# Nanobody variants against a plasmid stabilization system protein

The target was a plasmid stabilization system protein from the Bacteroidota/Chlorobiota group.

Target sequence: MNFSIVWSEFAESQLDEIYDYYCGEVGKEFAAKFVKGIINEPNKLLTTPFIGQEEELLKGRKIQYRYLVYKNYKLIYSVDLDNGLIRIADVFDTRQNPPKIRRNK

Starting nanobody (VHH), numbered sequentially along the chain: ELQLVESGGGLVQAGGSLTVSCAASGFTISSYDMGWSRQAPGKERELVAYISSGGSTNYEDTVKGRFTISRDNAKNTLYLQMNSLKPEDTAMYYCARLHPKVIAPLYWGQGTQVTVSG

Predicted structure:
């Protein structure tokens, strides 16, 4: 099955926030490289969509969420088998309080 | 619903030319950075050309001078004109919408195959 990757509006906004953060902390070149790494991480899911670990903090929702890790960030995703889509729902800093992950409804 | 549909691929002799097209729907291509990526068998997908929302273009060194990216905003369509084709240009070509702040594809279509023989 051929999968496509779709980013939620919320996940895209998180990429922008991460970019802005690293621009301020390090610089534009680092920020661009770091965020490009996050964007590229889900590409492995195109052939192995269930390789990510199930997200325990979101267990019990109608949609089963999984995650990949890039550096200190989790990429929260779900697999939409009916439409052949991998839906990136959030990019979450693992150093933050777990309740923030619930903001992605 | 965002959709990118590539077309115009095919078999072409080395030294020949081919133009691939990408029809976009669900968004206005002139508002976004757009690009063409390709994936050869056994290789990673690579961005070979992009055009910014403002119209600035950029090309990978291996295709610079041979490939031209352009768009027709009235038709909401992106183009890649490929000249002086080489066997190493053989790949699946994907139309992509890029992240606004980094040069990386967020969305792409199913691709169109370009095969260069000889």
């Amino acid at each position: 099955m051929n999968f496509s990757i779709v980013w939620s509006e919320f996940a895209e906004s998180q990429l922008d926030e991460i970019y802005d953060y690293y621009c301020g902390e390090v610089g534009k070149e680092f920020a661009a490289k770091f965020v490009k790494g996050i964007i590229n991480e889900p590409n492995k899911l195109l052939t192995t969509p269930f390789i990510g670990q199930e997200e325990e903090l979101l267990k019990g929702r109608k949609i089963q969420y999984r995650y990949l890790v890039y550096k200190n960030y989790k990429l929260i995703y779900s697999v939409d088998l009916d439409n052949g889509l991998i839906r990136i729902a959030d990019v979450f800093d693992t150093r933050q309080n777990p309740p923030k992950i619930r903001r992605n409804k | 619903e965002l959709q990118l549909v590539e077309s115009g691929g095919g078999l072409v002799q080395a030294g020949g030319s081919l133009t691939v097209s990408c029809a976009a729907s669900g968004f206005t291509i002139s508002s976004y950075d757009m690009g063409w990526s390709r994936q050869a068998p056994g290789k990673e997908r690579e961005l070979v050309a992009y055009i910014s929302s403002g119209g600035s273009t950029n090309y990978e060194d291996t295709v610079k001078g041979r490939f031209t990216i352009s768009r027709d905003n009235a038709k909401n369509t992106l183009y890649l004109q490929m000249n002086s084709l080489k066997p190493e240009d053989t790949a699946m070509y994907y139309c992509a919408r890029l992240h606004p702040k980094v040069i990386a594809p967020l969305y792409w279509g199913q691709g169109t195959q370009v095969t260069v023989s000889g």

All structures and outcomes came from comparing computer predictions of the complex, and none was measured.

## 1. P100G/P105M/L106D

The P100G/P105M/L106D variant was predicted to lose much of the starting design's affinity. It could not be placed reliably on the target. Of these CDR3 residues, the prolines had made little or no contact, whereas L106 had rested against target W7, E12 and I39. An aspartate would probably suit that partly hydrophobic, partly acidic patch poorly, though removing the prolines may also have loosened the loop. The starting design remained the incumbent.

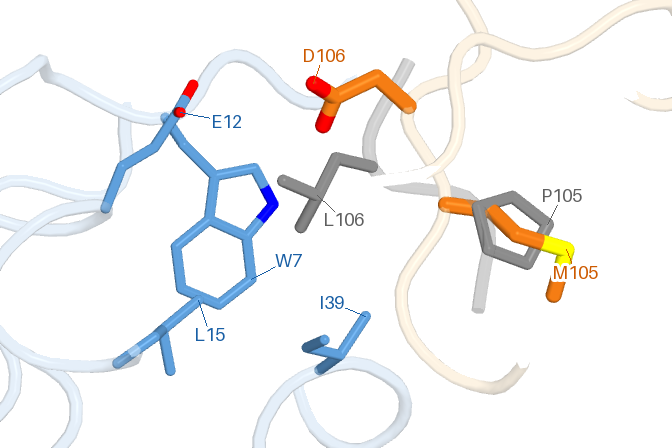
L106D and P105M overlaid on the earlier pose near target W7, E12, L15 and I39, with old side chains gray, new ones orange and target residues blue. Each close-up shows one of several predicted models, with close polar atoms joined by dashes; some don't hold up in repeat predictions, and the text doesn't count them.

## 2. R97Y/K101M/Y107F

After R97Y/K101M/Y107F, the binder was expected to hold the target far more loosely than the incumbent did. No dependable pose emerged. In CDR3, R97 and K101 had formed salt bridges with target E12 and D20, respectively, and Y107 had hydrogen-bonded to target E12. Removing these partners for the acidic side chains was a plausible cause.

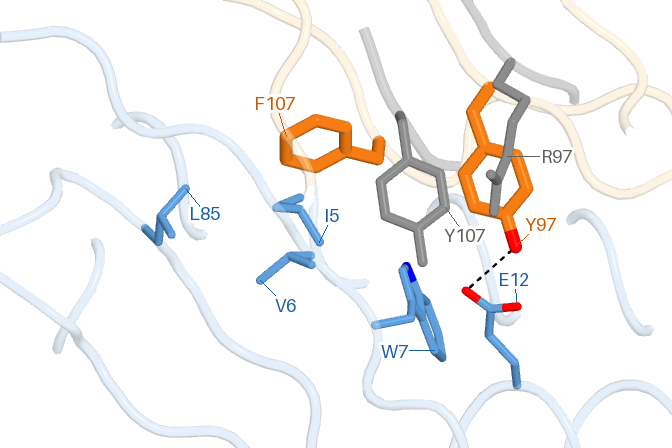
Y107F and R97Y with target I5, V6, W7, E12 and L85.

## 3. A104Y

The complex bearing A104Y was predicted to be tighter than the incumbent's. The CDR3 tyrosine kept alanine's contacts with target K36 and I39 and reached along that helix to pack against N40 and hydrogen-bond to it. This apparently outweighed the loss of binder Y107's packing against target E12 and of framework Q110's hydrogen bond to target S4. A104Y was carried forward.

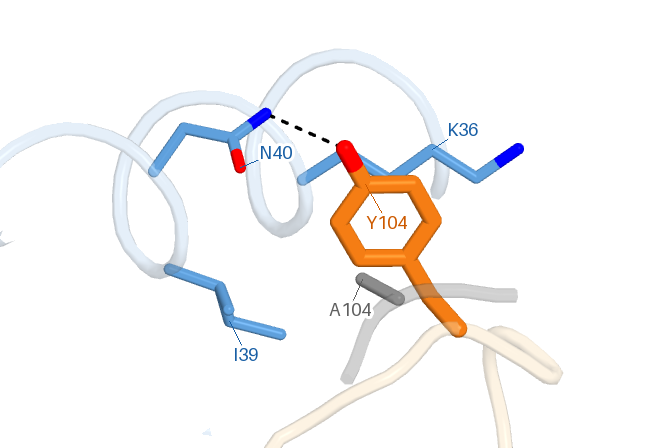
A104Y with target K36, I39 and N40.

## 4. Y104S

Y104S gave weaker predicted binding than the incumbent. Serine still touched target K36 but no longer engaged I39 or N40, suggesting that a hydroxyl was not enough without the ring's reach and surface.

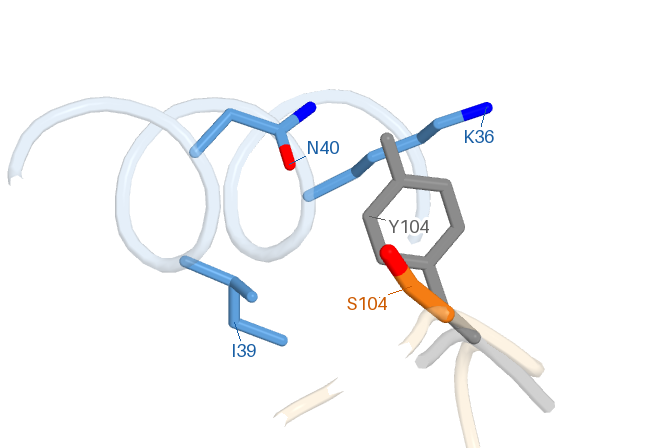
Y104S with target K36, I39 and N40.

## 5. R97N/K101Q/Y104W

The R97N/K101Q/Y104W variant lost a great deal of computed affinity. Tryptophan reproduced tyrosine's contacts, including the hydrogen bond to target N40, and binder Q101 still lay against target Y19. The salt bridges to target E12 and D20 disappeared, however, making the missing positive charges the likelier cause.

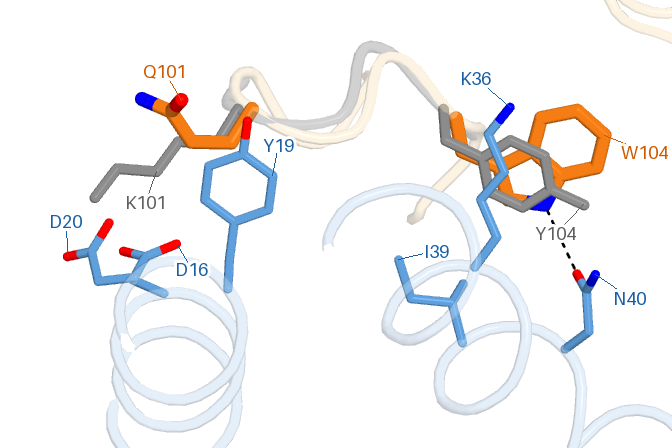
Y104W and K101Q with target D16, Y19, D20, K36, I39 and N40.

## 6. V102E

After V102E, the modelled binder held on far more loosely than the incumbent, and its position became uncertain. V102, in CDR3, had occupied a hydrophobic patch formed by target helix residues Y19, A32 and V35. Burying a carboxylate there would probably be costly.

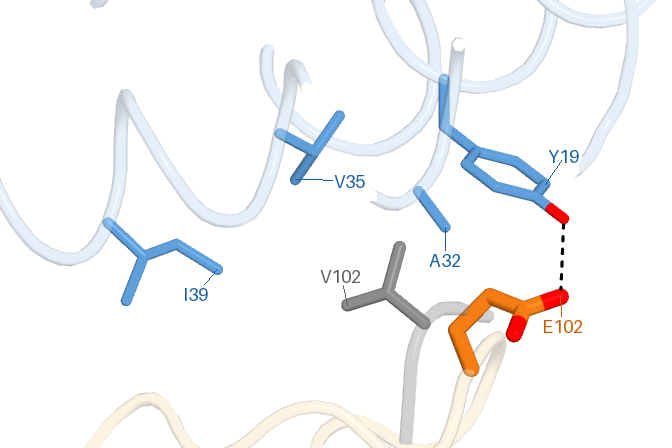
V102E with target Y19, A32, V35 and I39.

## 7. P105M

With P105M, the complex was predicted to be looser than with the incumbent. Both proline and methionine only grazed target I39, so the contacts did not explain the result. Proline may have helped maintain the shape of CDR3.

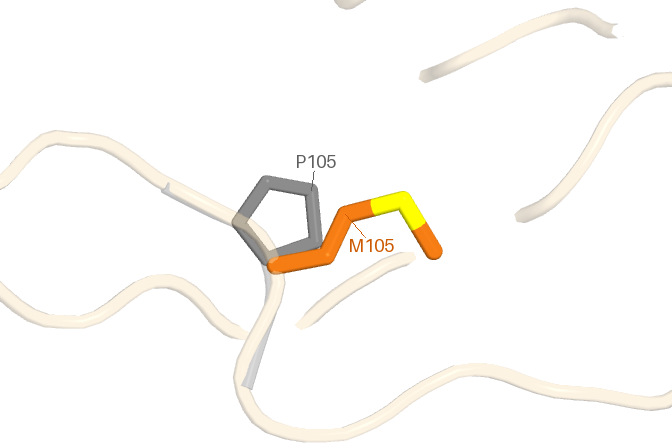
P105M, with no target residue near enough to be drawn.

## 8. R97K/Y104N

Against the incumbent, R97K/Y104N was computed to bind more weakly. Lysine kept the positive charge but lost the salt bridge to target E12, perhaps for want of arginine's reach. Asparagine preserved the hydrogen bond to target N40 and the contact with K36, but stopped packing against I39 and N40. Either replacement could have been responsible.

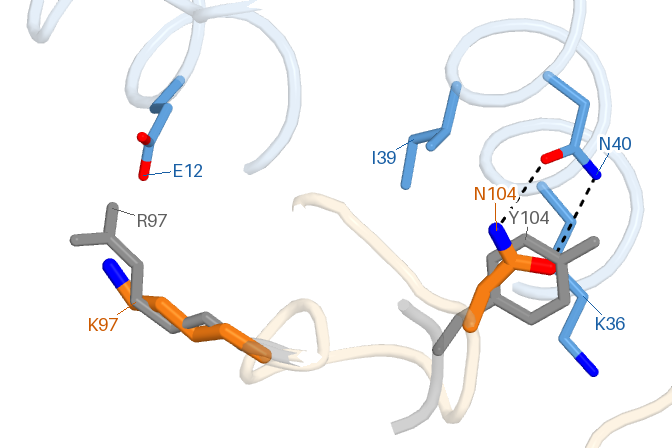
Y104N and R97K with target E12, K36, I39 and N40.

## 9. V102T/Y104D

The V102T/Y104D variant suffered a large drop in predicted affinity and had no reliable binding mode. Threonine added a hydroxyl where valine had met target Y19, A32 and V35, while aspartate replaced the ring that had covered target K36, I39 and N40. Both probably compromised nonpolar packing.

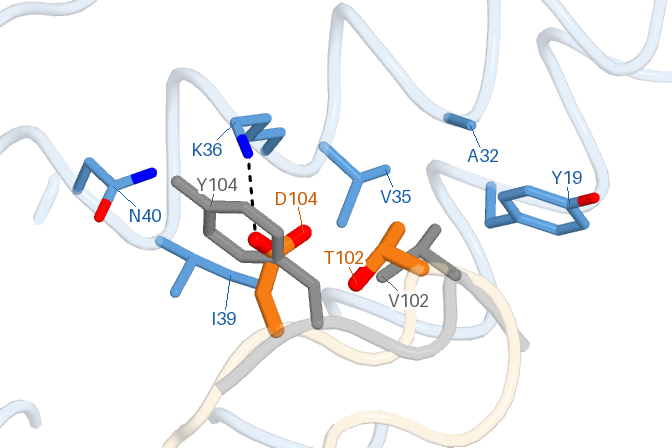
V102T and Y104D with target Y19, A32, V35, K36, I39 and N40.

## 10. H99F/K101R

After H99F/K101R, the binder was expected to grip the target more tightly than the incumbent did. H99, in CDR3, had touched target L15 and hydrogen-bonded to D16. Phenylalanine gave up that bond for broader packing against target L15, D16, V35 and I39. Arginine retained lysine's contacts with target Y19 and D20 and added a salt bridge to D16, as its wide guanidinium group allows. Binder V102 lost touch with target V35. The replacements' contributions could not be separated, and both joined Y104 in the new incumbent.

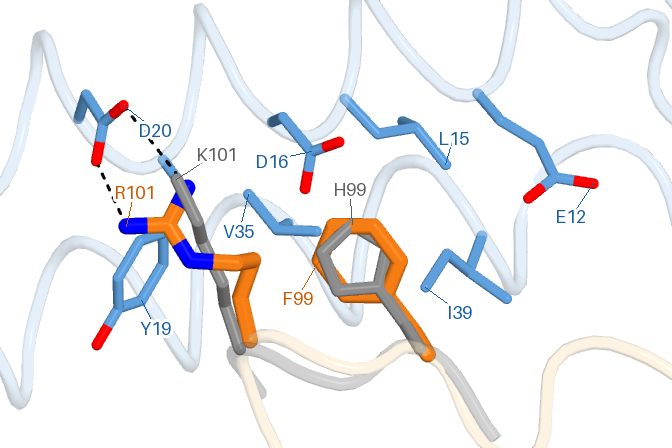
H99F and K101R with target E12, L15, D16, Y19, D20, V35 and I39.

## 11. Y104A

The complex bearing Y104A was modelled as looser than the incumbent's. Returning to alanine preserved contact with target K36 and I39 but removed both packing and hydrogen bonding with N40, supporting the value of reaching that residue.

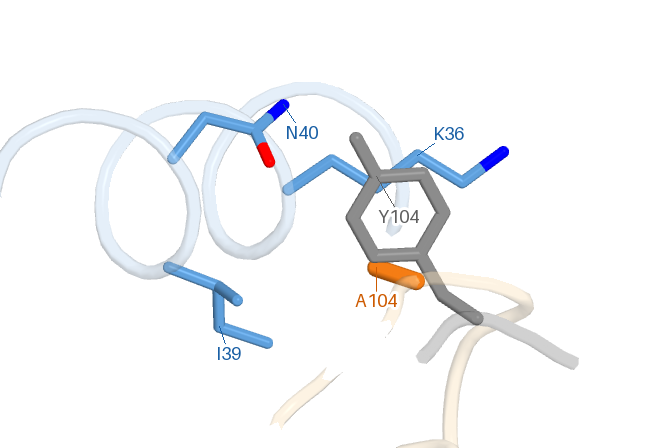
Y104A with target K36, I39 and N40.

## 12. Y104V

Y104V came out weaker than the incumbent in predicted binding. Like alanine, valine met target K36 and I39 but missed N40. A short, branched hydrophobic side chain seemed unable to stand in for tyrosine.

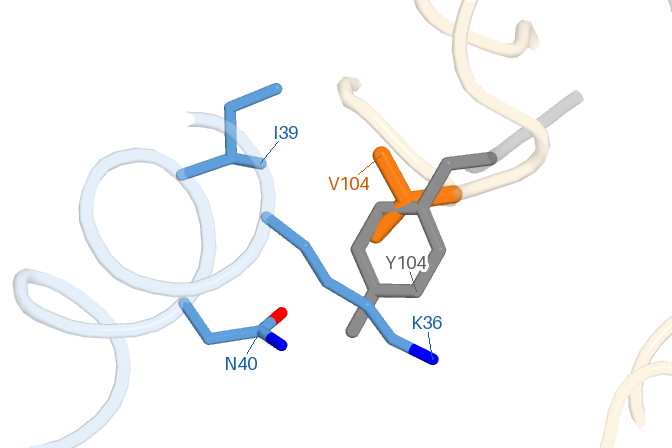
Y104V with target K36, I39 and N40.

## 13. V102T

The V102T variant was predicted to lose affinity sharply. The incumbent's valine lay against target Y19, A32 and K36, and threonine kept only Y19 and A32. Binder Y104 also shifted, meeting target A32 and leaving I39 and N40. Because threonine and valine are similar in size, the added polarity probably disturbed this stretch of the loop.

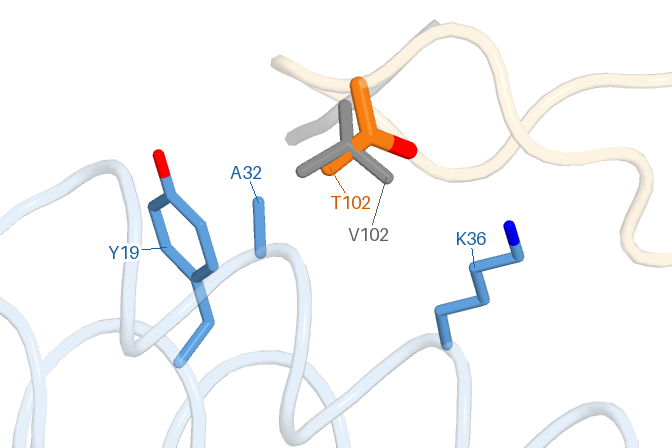
V102T with target Y19, A32 and K36.

## 14. R101Y

After R101Y, the binder's computed hold was looser than the incumbent's. Tyrosine maintained packing against target Y19 but could not form the salt bridges to D16 and D20, and binder Y104 stopped packing against target N40. Positive charge appeared to matter beside this acidic helix face.

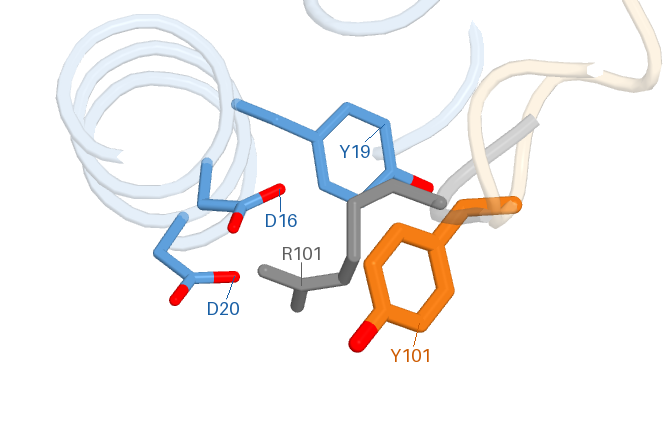
R101Y with target D16, Y19 and D20.

## 15. V102Q

With V102Q, the predicted complex was far looser than with the incumbent, and its geometry was unreliable. Glutamine is uncharged, so its polarity or length probably conflicted with valine's site among target Y19, A32 and K36.

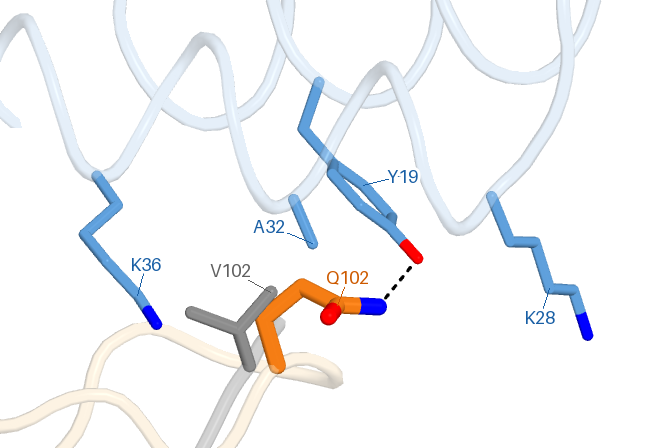
V102Q with target Y19, K28, A32 and K36.

## 16. F99K/L106V

Compared with the incumbent, F99K/L106V was expected to bind far more weakly. Lysine formed salt bridges with target E12 and D16 and a hydrogen bond to the E12 backbone, but of phenylalanine's packing it retained only target L15. The shorter valine kept target W7 and I39 and lost E12. The new polar bonds, and binder V102's renewed contact with target V35, apparently could not repay the lost packing.

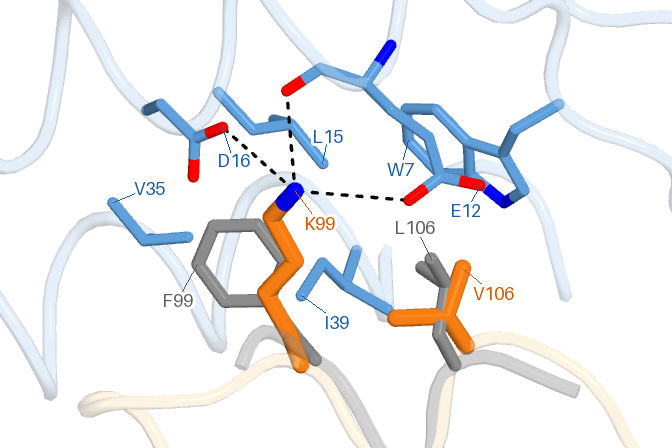
F99K and L106V with target W7, E12, L15, D16, V35 and I39.

## 17. F99L/L106Q

The F99L/L106Q variant lost much of its modelled affinity, and no trustworthy placement was found. Leucine removed the ring that had spanned target L15, D16, V35 and I39, while glutamine introduced an amide where L106 had met target W7 and I39. Poorer hydrophobic packing at either position was a possible cause.

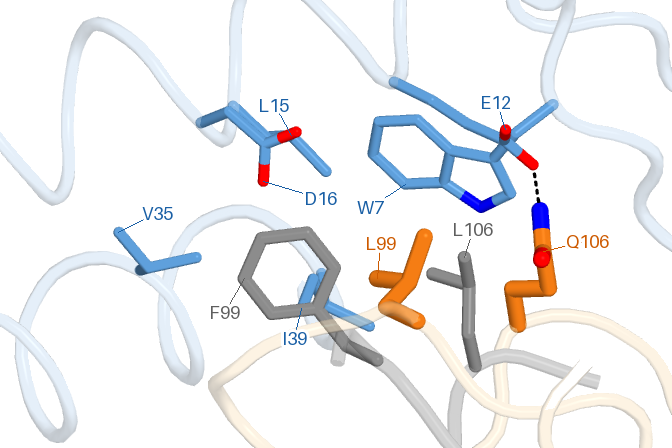
F99L and L106Q with target W7, E12, L15, D16, V35 and I39.

## 18. F99Y/V102I/Y107Q

After F99Y/V102I/Y107Q, the binder was predicted to hold the target more tightly than the incumbent did. Binder Y99 kept phenylalanine's packing and added hydrogen bonds to the backbone of target L15 and D16 and to the D16 side chain. Isoleucine, larger than valine and still nonpolar, reached target V35 as well as Y19, A32 and K36.

Binder Q107 only brushed target I5 and V6, giving up tyrosine's packing against V6, W7 and E12 and its hydrogen bonds to E12 and the W7 backbone. Gains at binder positions 99 and 102 may have outweighed that loss, but none of these replacements was tested alone. All three were carried forward.

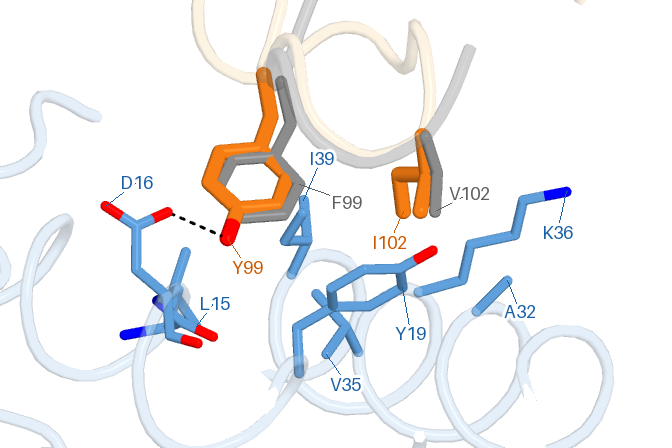
F99Y and V102I with target L15, D16, Y19, A32, V35, K36 and I39.

## 19. R101K/I102D/L106F

The complex bearing R101K/I102D/L106F was computed to be far looser than the incumbent's, with no well-defined pose. Aspartate in isoleucine's hydrophobic site was the leading suspect, given the other polar replacements there. Lysine might also have lost arginine's bridge to target D16, and phenylalanine might have crowded target W7 and I39.

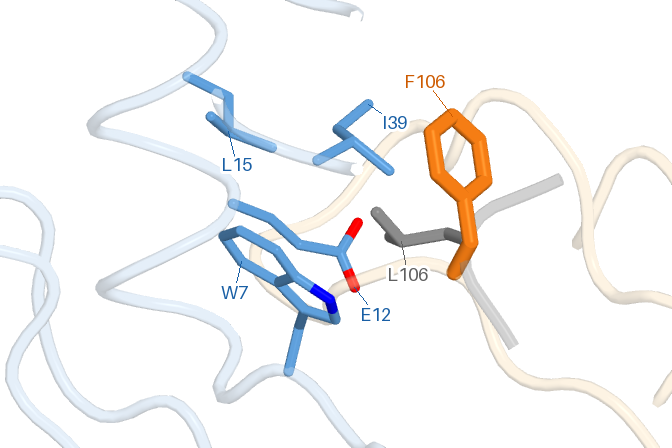
L106F overlaid on the earlier pose near target W7, E12, L15 and I39.

## Final design

Variant 18 was the best overall. It carried H99Y/K101R/V102I/A104Y/Y107Q and was predicted to bind far better than the starting nanobody.

Final sequence: ELQLVESGGGLVQAGGSLTVSCAASGFTISSYDMGWSRQAPGKERELVAYISSGGSTNYEDTVKGRFTISRDNAKNTLYLQMNSLKPEDTAMYYCARLYPRIIYPLQWGQGTQVTVSG

Its interface was modelled with confidence and centred on CDR3. From the framework, E1 formed a salt bridge with target R87 and touched N83 and L85, L2 met target V6, W108 met target N43, and Q110 touched target N2 and hydrogen-bonded to S4. These framework positions were never varied.

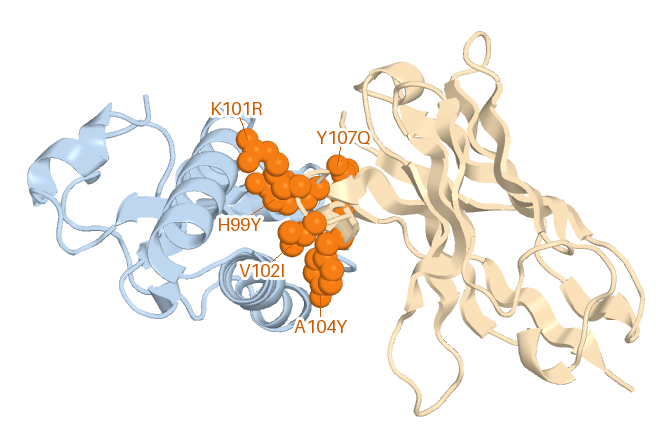
The final complex, with the target pale blue, the binder pale orange and side chains differing from the start as orange spheres.

## What the predictions favored

The predictions favored a CDR3 that covered the hydrophobic surface of the target's helices and paired with the acids beside it. At binder position 99, this meant an aromatic ring against target L15, V35 and I39, with tyrosine also bonding to D16. Position 102 suited valine or isoleucine against target Y19 and A32, and position 104 suited a tyrosine that reached target N40. Arginines at 97 and 101 supplied the salt bridges to target E12, D16 and D20. Leucine at 106, against target W7 and I39, appeared worth keeping, although it was only replaced alongside other residues. Tyrosine at 107 was dispensable in the final combination.

The predictions argued most clearly against polar or charged side chains at binder position 102, even threonine. They also disfavored small residues at 104, methionine in place of P105, loss of the salt bridges from 97 and 101, and combinations that stripped hydrophobic packing from 99 and 106.